Client: My target is a NUDIX domain-containing protein from Actinomycetes, possibly a single domain of it: MDDPKRVRTASVLLVDVQGRLLLQLRDGKAPVGPNKWAIPGGYINPGETPEFAAQRELREETGLVATNASFGLFWHGLRTFSNALGHAEWNVYCAATQAKQEDVVLGEGAAMVFLSPPEIDQLPLVENARYFVRKFLNSAHYQRLRTHR

My starting design is a 93-residue minibinder: KKVELASSTSSDGTRVGLLIDEKGEVSLRVKEGDSDKIYDADDLYYNKDFDVNYEVMNELDSLEFSVNKESKGRKFKINVTVPKDELAEKLSQ

Structure prediction before any mutation:
């Protein structure tokens, strides 16, 4: 029985000029969270920093880039979510973007949409996304990023 | 160098200290009887007896730490907010 490698993930809470967050709708056949909304992100590959992985996953899944001065670490730690990866290391970044909905190139999932906080409140989010989005929307980072110029 | 930011006594009398290093990495110092051990991030992830969750929320001017464990007879909780400039000063000493 081999010791499992530590599961490490990285994701990005991207905020547009209207204060909306970019979220992914998982398709109906997704193994985790089918038909629920998630934060763009994925596994950190061996040899990658969490920062690089977050930016790579964002580009791969959305076509967008978050390598500007607003990019920063919001949350990291070890945490178990019941409907996600189990016990894992989470690295959640945030950034502002000038991108518009028409700039998004859907790379994975059923949809990738900039959503306002009131719209998000009505959506079924995967447990980890619900936790991080709720914390982020109440943070000083969100306030600063939604007014970023 | 590691500095202790806070500590708590678990339900069985074990003292647990929250440590952080210059790179922002979390460790726990556990004192139980004559034992005094430091568990780094890998130790916390792989140690089945600990099953520890920890969170670091990176605010603009501060870091907010939350660490907890609620299984196998050792129960503890540590919550602390540390201004970033205060942390930098502690690490430079």
């Amino acid at each position: 029985m081999d010791d499992p490698k530590r599961v490490r993930t990285a994701s990005v809470l991207l905020v547009d000029v209207q204060g909306r967050l970019l979220l992914q709708l998982r398709d109906g056949k997704a193994p985790v969270g089918p038909n629920k909304w998630a934060i763009p992100g994925g596994y950190i590959n061996p040899g990658e920093t969490p920062e690089f992985a977050a930016q790579r996953e964002l580009r791969e899944e959305t076509g967008l880039v978050a390598t500007n001065a607003s990019f920063g670490l919001f949350w990291h730690g070890l945490r178990t979510f019941s409907n996600a990866l189990g016990h894992a290391e989470w690295n959640v970044y945030c950034a502002a973007t000038q991108a518009k909905q028409e700039d998004v190139v859907l790379g994975e999932g059923a949809a990738m949409v900039f959503l306002s906080p009131p719209e998000i409140d009505q959506l079924p989010l995967v447990e980890n996304a619900r936790y991080f989005v709720r914390k982020f929307l109440n943070s000083a980072h969100y306030q600063r990023l939604r007014t970023h110029r | 160098k590691k500095v202790e930011l806070a500590s708590s006594t678990s339900s069985d009398g074990t003292r647990v200290g929250l440590l952080i290093d210059e790179k922002g990495e979390v460790s726990l110092r556990v004192k139980e009887g004559d034992s005094d051990k430091i568990y780094d991030a890998d130790d916390l992830y792989y140690n089945k007896d600990f099953d520890v969750n920890y969170e670091v929320m990176n605010e603009l001017d501060s870091l907010e730490f939350s660490v907890n464990k609620e299984s196998k007879g050792r129960k503890f909780k540590i919550n602390v907010t540390v201004p970033k400039d205060e942390l930098a000063e502690k690490l430079s000493q």

How does it sit?

Consultant: The structures and the effects of edits are all computed, judged at the modelled interface rather than measured. A binder strand pairs with a target strand, the backbones of binder Tyr54, Val56 and Asn58 hydrogen-bonding to target Leu78, His76 and Phe74. Just beyond, binder Leu60 rests against target Ala140, His141 and Arg144. A binder helix carrying Asp42, Tyr45 and Tyr46 meets the target's N-terminal loop around Arg6. The best design at any point serves as the template for further edits.

Client: Is binding gained or reduced with glutamate 55 to lysine?

Consultant: Sharply reduced, in the prediction. Binder Glu55 hydrogen-bonds to target Trp75 and Tyr131 and forms a salt bridge with Arg79. With lysine, no reliable pose emerges, plausibly because a positive charge now faces that arginine. The template stays.

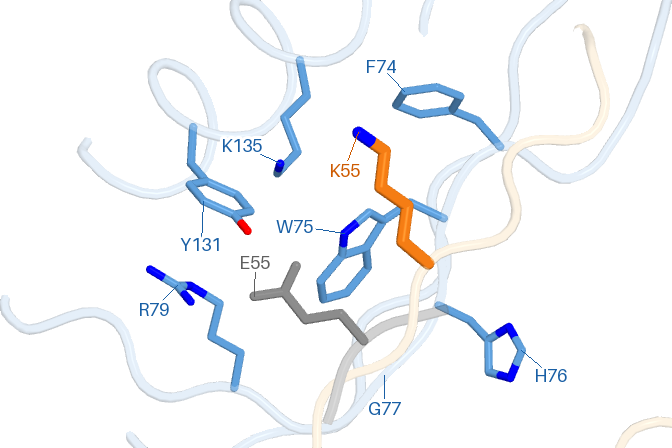
Glutamate 55 to lysine, overlaid on the earlier pose near target Trp75, Arg79 and Tyr131, with the old side chain gray, the new orange and target residues blue. Each close-up shows one of several predicted models, with close polar atoms joined by dashes; the description keeps to bonds found in a majority of the models.

Client: Does a candidate with asparagine 58 to glycine, valine 80 to leucine and glutamine 93 to arginine gain or lose affinity?

Consultant: It loses much of its predicted affinity and has no dependable placement. Of these binder residues, only Asn58 has steady contacts, with target Leu73, Phe74 and His141. Flexible glycine may loosen the strand's end, but the edits aren't separated.

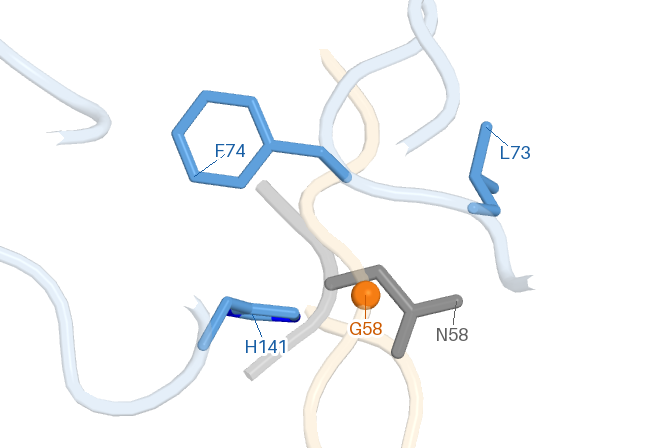
Asparagine 58 to glycine, with target Leu73, Phe74 and His141.

Client: Does asparagine 58 to histidine enhance affinity over the template?

Consultant: Yes, predicted affinity is enhanced. Binder His58 keeps the backbone's bonds to target Phe74 and His141, trades a hydrogen bond to Leu73 for packing, and adds one to His76. A polar ring can do both jobs, which may explain the gain, though the binder helix's contacts also shift. This becomes the template.

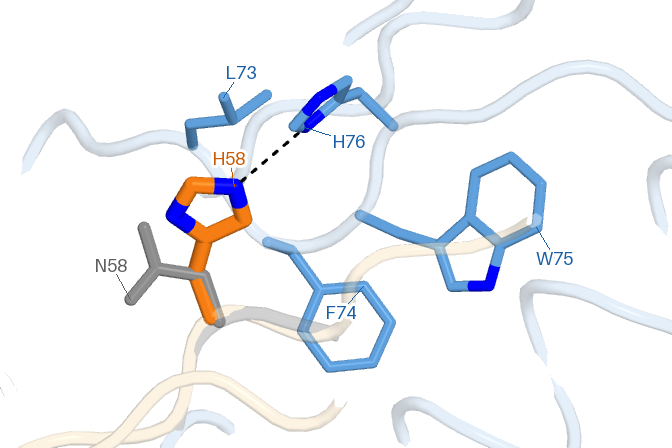
Asparagine 58 to histidine, with target Leu73, Phe74 and His76.

Client: With glutamate 55 to tryptophan, is binding tighter or looser?

Consultant: Looser, as modelled. In this template, binder Glu55 hydrogen-bonds to target Tyr131 and makes its salt bridge with Lys135. Tryptophan loses both and only lies against target Trp75, so aromatic bulk seems a poor substitute for the carboxylate.

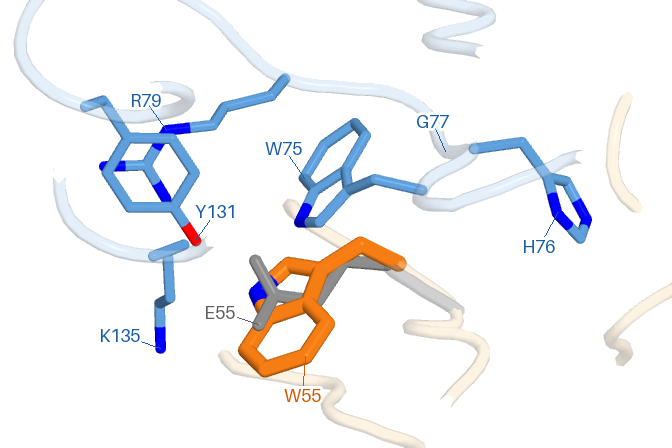
Glutamate 55 to tryptophan, with target Trp75, Tyr131 and Lys135.

Client: Does combining tyrosine 46 to phenylalanine, asparagine 53 to proline and arginine 74 to lysine retain, exceed or fall short of the template's binding?

Consultant: It is predicted to fall far short, without a trustworthy pose. Binder Tyr46 and Asn53 hydrogen-bond to the backbone of target Lys5 and Thr80, respectively, while binder Arg74 has no steady contact. Phenylalanine lacks the hydroxyl and proline tends to disrupt strands, so either could be responsible.

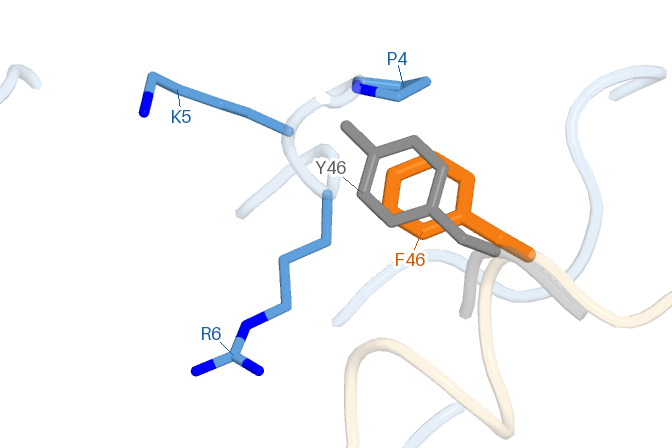
Tyrosine 46 to phenylalanine, with target Pro4, Lys5 and Arg6.

Client: Do asparagine 53 to methionine, glutamate 55 to glutamine and leucine 60 to valine together favour binding or disfavour it?

Consultant: They strongly disfavour it in the model. Binder Met53 loses the bond to target Thr80. Binder Gln55 still bonds to target Tyr131 but, being neutral, forfeits the Lys135 salt bridge. The shorter binder Val60 no longer reaches target His141. Any of these losses may contribute.

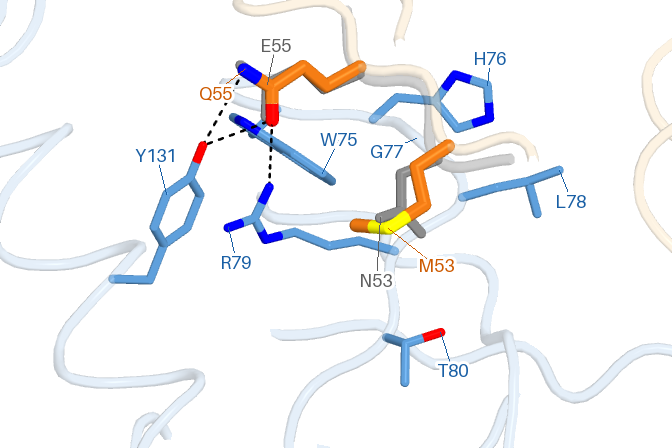
Glutamate 55 to glutamine and asparagine 53 to methionine, with target Trp75, Arg79, Thr80 and Tyr131.

Client: Is binding gained or reduced with aspartate 42 to glutamine, leucine 44 to tyrosine and methionine 57 to alanine?

Consultant: Predicted binding is greatly reduced, and the pose is uncertain. The edits remove binder Asp42's charge opposite target Arg6, enlarge binder Leu44 where it grazes target Leu78, and shorten binder Met57, which covers target Phe74 and Trp75. None can be singled out.

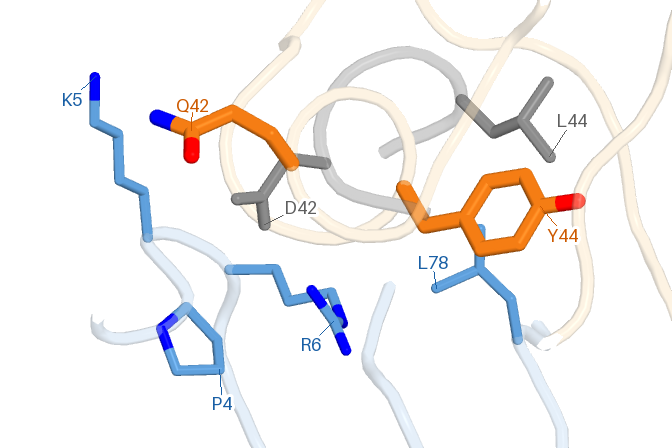
Aspartate 42 to glutamine and leucine 44 to tyrosine, overlaid on the earlier pose near target Arg6 and Leu78.

Client: Does a candidate with valine 56 to glutamine, glutamate 59 to glutamine and leucine 60 to tryptophan gain or lose affinity?

Consultant: A large loss is expected, with no convincing docked arrangement. Binder Val56 pairs with target His76, binder Glu59 only brushes target Ala140 and His141, and binder Leu60 nestles against that same helix. Weaker strand propensity at 56 or crowding at 60 are possible causes.

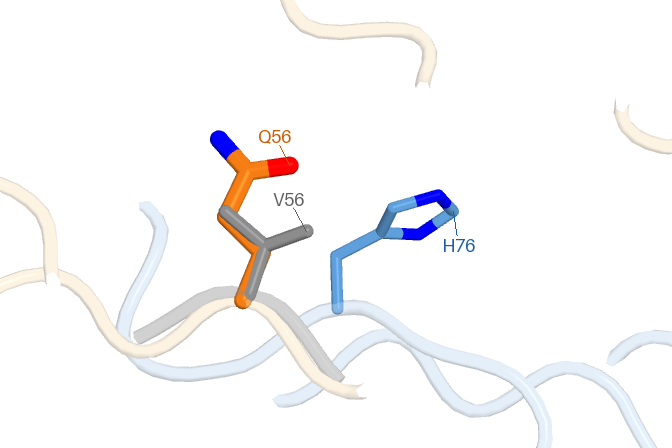
Valine 56 to glutamine, with target His76.

Client: Does tyrosine 54 to aspartate enhance affinity?

Consultant: No, computed affinity is much diminished, and no firm pose is found. Binder Tyr54 lies over target Gly77 and Leu78 and pairs with the latter's backbone. A short, charged side chain probably suits neither that nonpolar patch nor the strand.

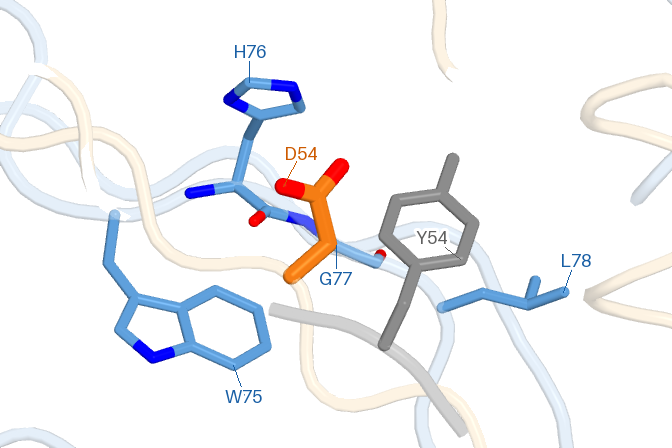
Tyrosine 54 to aspartate, overlaid on the earlier pose near target Gly77 and Leu78.

Client: Is binding tighter or looser with valine 56 to methionine?

Consultant: Far looser, by prediction. Binder Met56 keeps valine's backbone pairing and packing with target His76, so its own contacts don't explain this. However, binder Asn53 loses target Arg79 and Thr80, and binder His58 loses its bond to target His76. Compact, branched valine may seat the whole strand better.

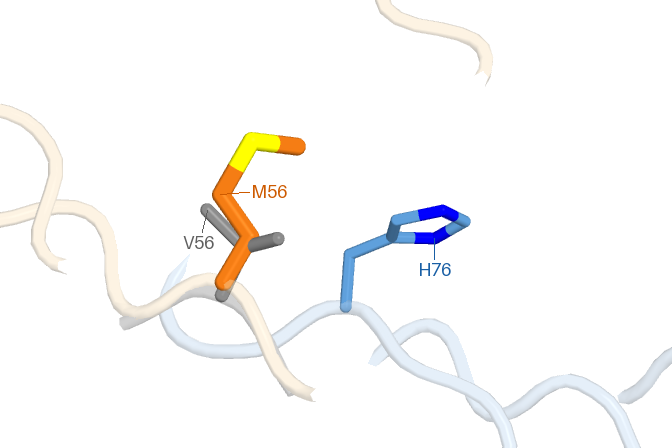
Valine 56 to methionine, with target His76.

Client: Does alanine 41 to aspartate retain, exceed or fall short of the template's binding?

Consultant: It exceeds it in the prediction. Binder Ala41 simply touches target Arg6, whereas aspartate forms a salt bridge with it, apparently outweighing the nearby negative charge of target Glu89. Binder Tyr45 and Tyr46 also regain bonds to the target loop's backbone, while binder Asp42 loses its own. This is the new template.

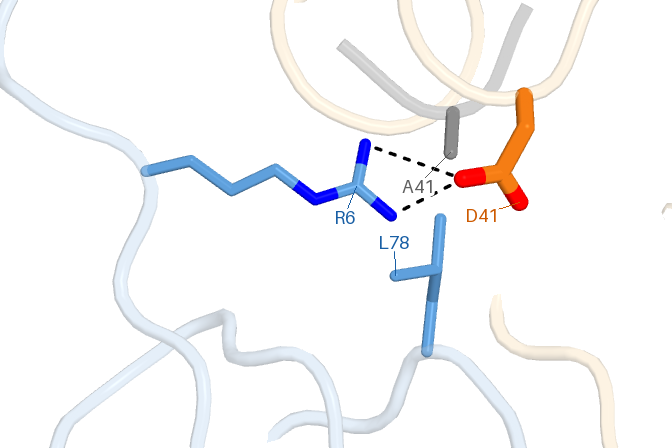
Alanine 41 to aspartate, with target Arg6 and Leu78.

Client: Does glutamate 59 to valine favour binding or disfavour it?

Consultant: The model disfavours it heavily and cannot place the binder with confidence. In the current template, binder Glu59 hydrogen-bonds to the backbone of target Ala140. Valine's nonpolar side chain cannot, which may be part of the cost.

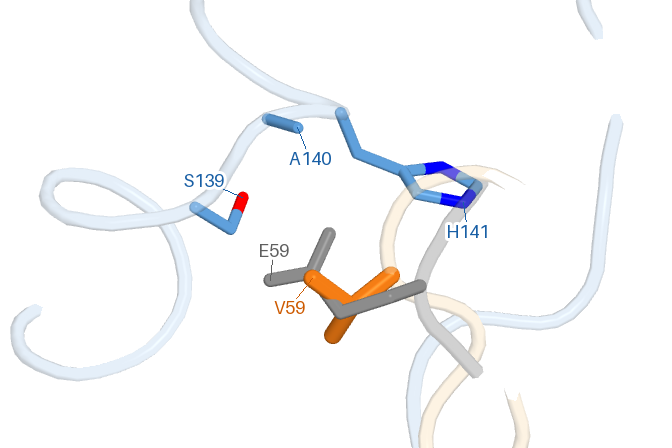
Glutamate 59 to valine, overlaid on the earlier pose near target Ser139, Ala140 and His141.

Client: Is binding gained or reduced with aspartate 42 to histidine, glutamate 55 to valine and glutamate 59 to aspartate?

Consultant: Greatly reduced, as computed. Binder His42 swaps the salt bridge with target Arg6 for a hydrogen bond to Asp3. Binder Val55 keeps only packing on target Trp75, and the shorter binder Asp59 loses the bond to target Ala140. Polar links go at each site, so the cause may be shared.

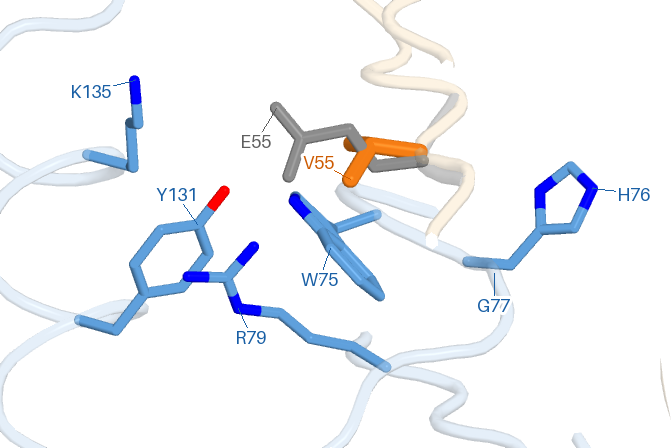
Glutamate 55 to valine, with target Trp75, Tyr131 and Lys135.

Client: Does glutamate 59 to proline gain or lose affinity?

Consultant: Predicted affinity drops steeply, leaving no credible pose. Like valine, proline lacks the side chain for binder Glu59's bond to target Ala140, and its ring may also constrain the binder's loop.

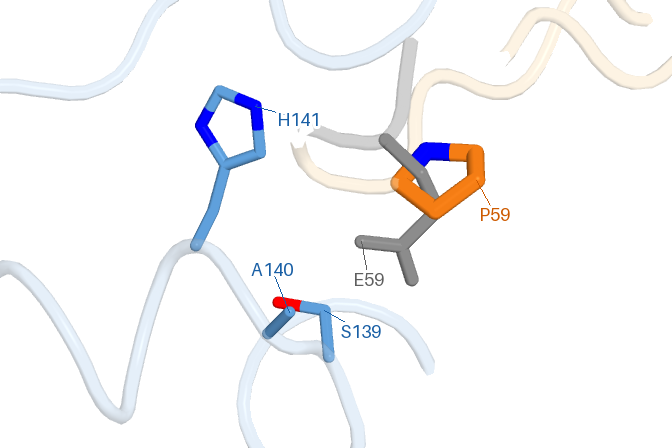
Glutamate 59 to proline, overlaid on the earlier pose near target Ser139, Ala140 and His141.

Client: Does tyrosine 46 to asparagine enhance affinity?

Consultant: No, it is expected to be far weaker, with its position unresolved. Binder Tyr46 leans on target Asp3 and Pro4 and hydrogen-bonds to the backbone of Pro4 and Arg6. Asparagine is polar too, but probably lacks the reach and ring surface.

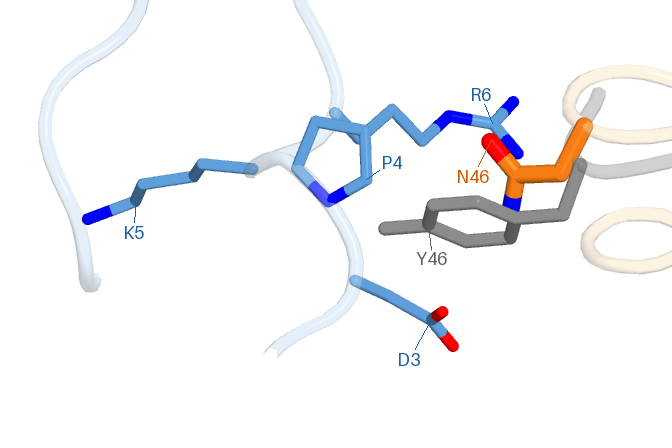
Tyrosine 46 to asparagine, overlaid on the earlier pose near target Asp3, Pro4 and Arg6.

Client: With valine 52 to glutamine, is binding tighter or looser?

Consultant: Looser, according to the model. Either binder side chain only skims target Leu78 and His87, so the contacts offer no explanation. Valine may help the binder's strand keep its shape.

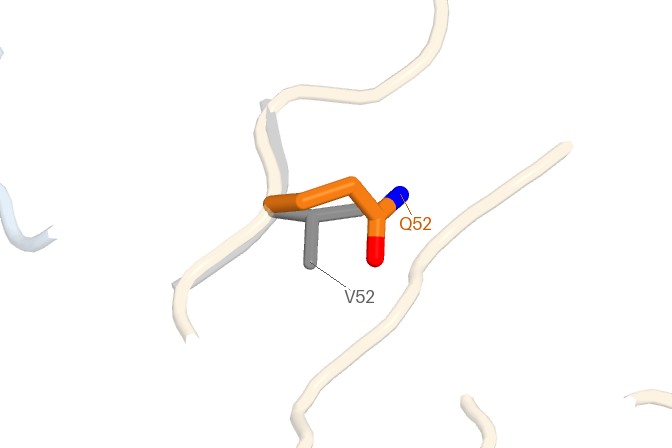
Valine 52 to glutamine, with no target residue near enough to draw.

Client: Does combining tyrosine 54 to leucine, glutamate 59 to asparagine and leucine 60 to serine retain, exceed or fall short of the template's binding?

Consultant: It falls far short in the prediction. Binder Leu54 holds target Leu78 but leaves Gly77. Binder Asn59 loses the bond to target Ala140, and binder Ser60 gives up leucine's packing on that helix, scarcely reaching target Arg144. Smaller side chains seem collectively to cover too little.

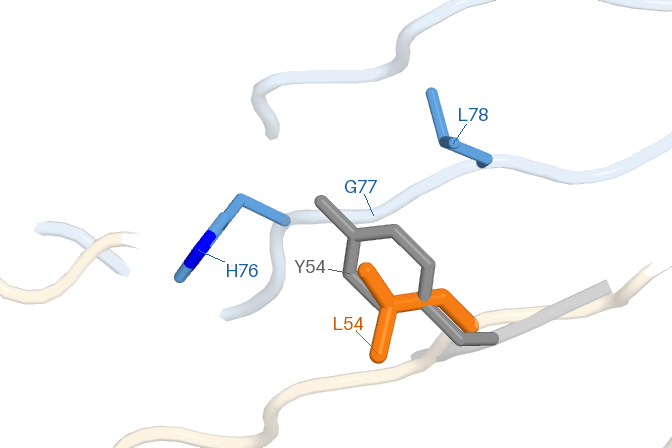
Tyrosine 54 to leucine, with target Gly77 and Leu78.

Client: Do phenylalanine 50 to leucine, asparagine 53 to glutamine and histidine 58 to aspartate favour binding or disfavour it?

Consultant: They favour it, as modelled. The longer binder Gln53 keeps its contacts with target Arg79 and Thr80 and adds packing on Thr80. Binder Asp58 gives up target Leu73 and His76 but stays paired with Phe74, and gains packing and a side-chain hydrogen bond with His141. Binder position 50 has no steady contact before or after. No edit earns separate credit, and all three enter the template.

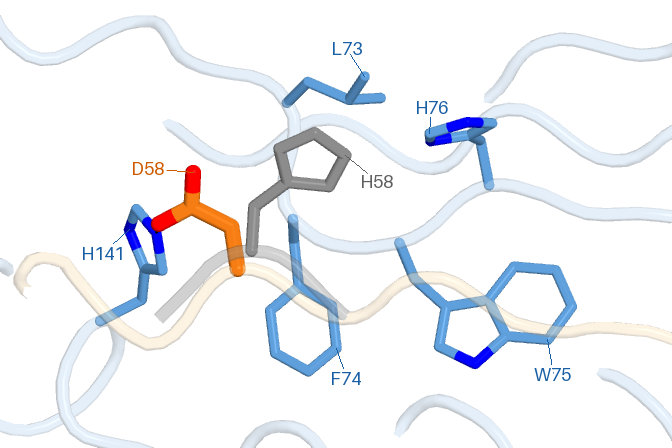
Histidine 58 to aspartate, with target Phe74, His76 and His141.

Client: Which design is best overall?

Consultant: That candidate, carrying Asp41, Leu50, Gln53 and Asp58. Its interface is confidently modelled, and its predicted binding is far better than the starting design's: KKVELASSTSSDGTRVGLLIDEKGEVSLRVKEGDSDKIYDDDDLYYNKDLDVQYEVMDELDSLEFSVNKESKGRKFKINVTVPKDELAEKLSQ

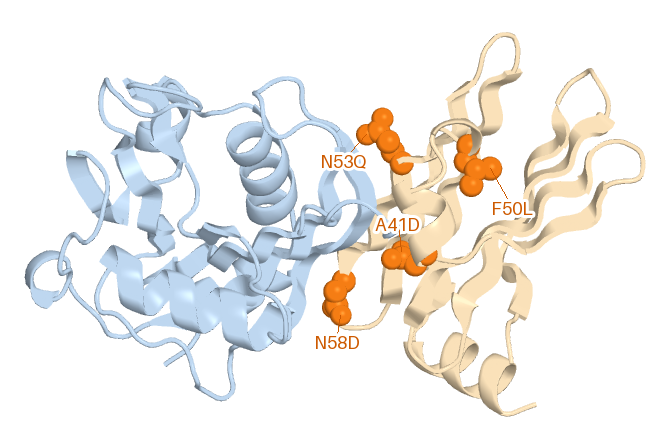
The final complex, with the target pale blue, the binder pale orange and side chains that differ from the start as orange spheres.

Client: What does this target want from a binder?

Consultant: The predictions favour a strand paired along target Phe74 to Leu78. On the binder, that means aromatic Tyr54, compact Val56 and acidic Glu55, which bonds to target Trp75 and Tyr131, although its salt bridge varies and is absent from the final model. Position 58 suits a polar side chain able to bond to target His76 or His141, and Glu59 supplies polar reach to target Ala140. Gln53 near target Thr80 and the hydrophobic packing of Met57 and Leu60 complete this stretch, though those positions change only in combinations.

On the binder's helix, the predictions favour acids at 41 and 42 facing target Arg6, with Tyr45 and Tyr46 packing on that target loop and bonding to its backbone. They argue against reversing or removing the charge at binder position 55, short polar replacements for Tyr46 or Tyr54, longer side chains at 52 or 56, and nonpolar ones at 59.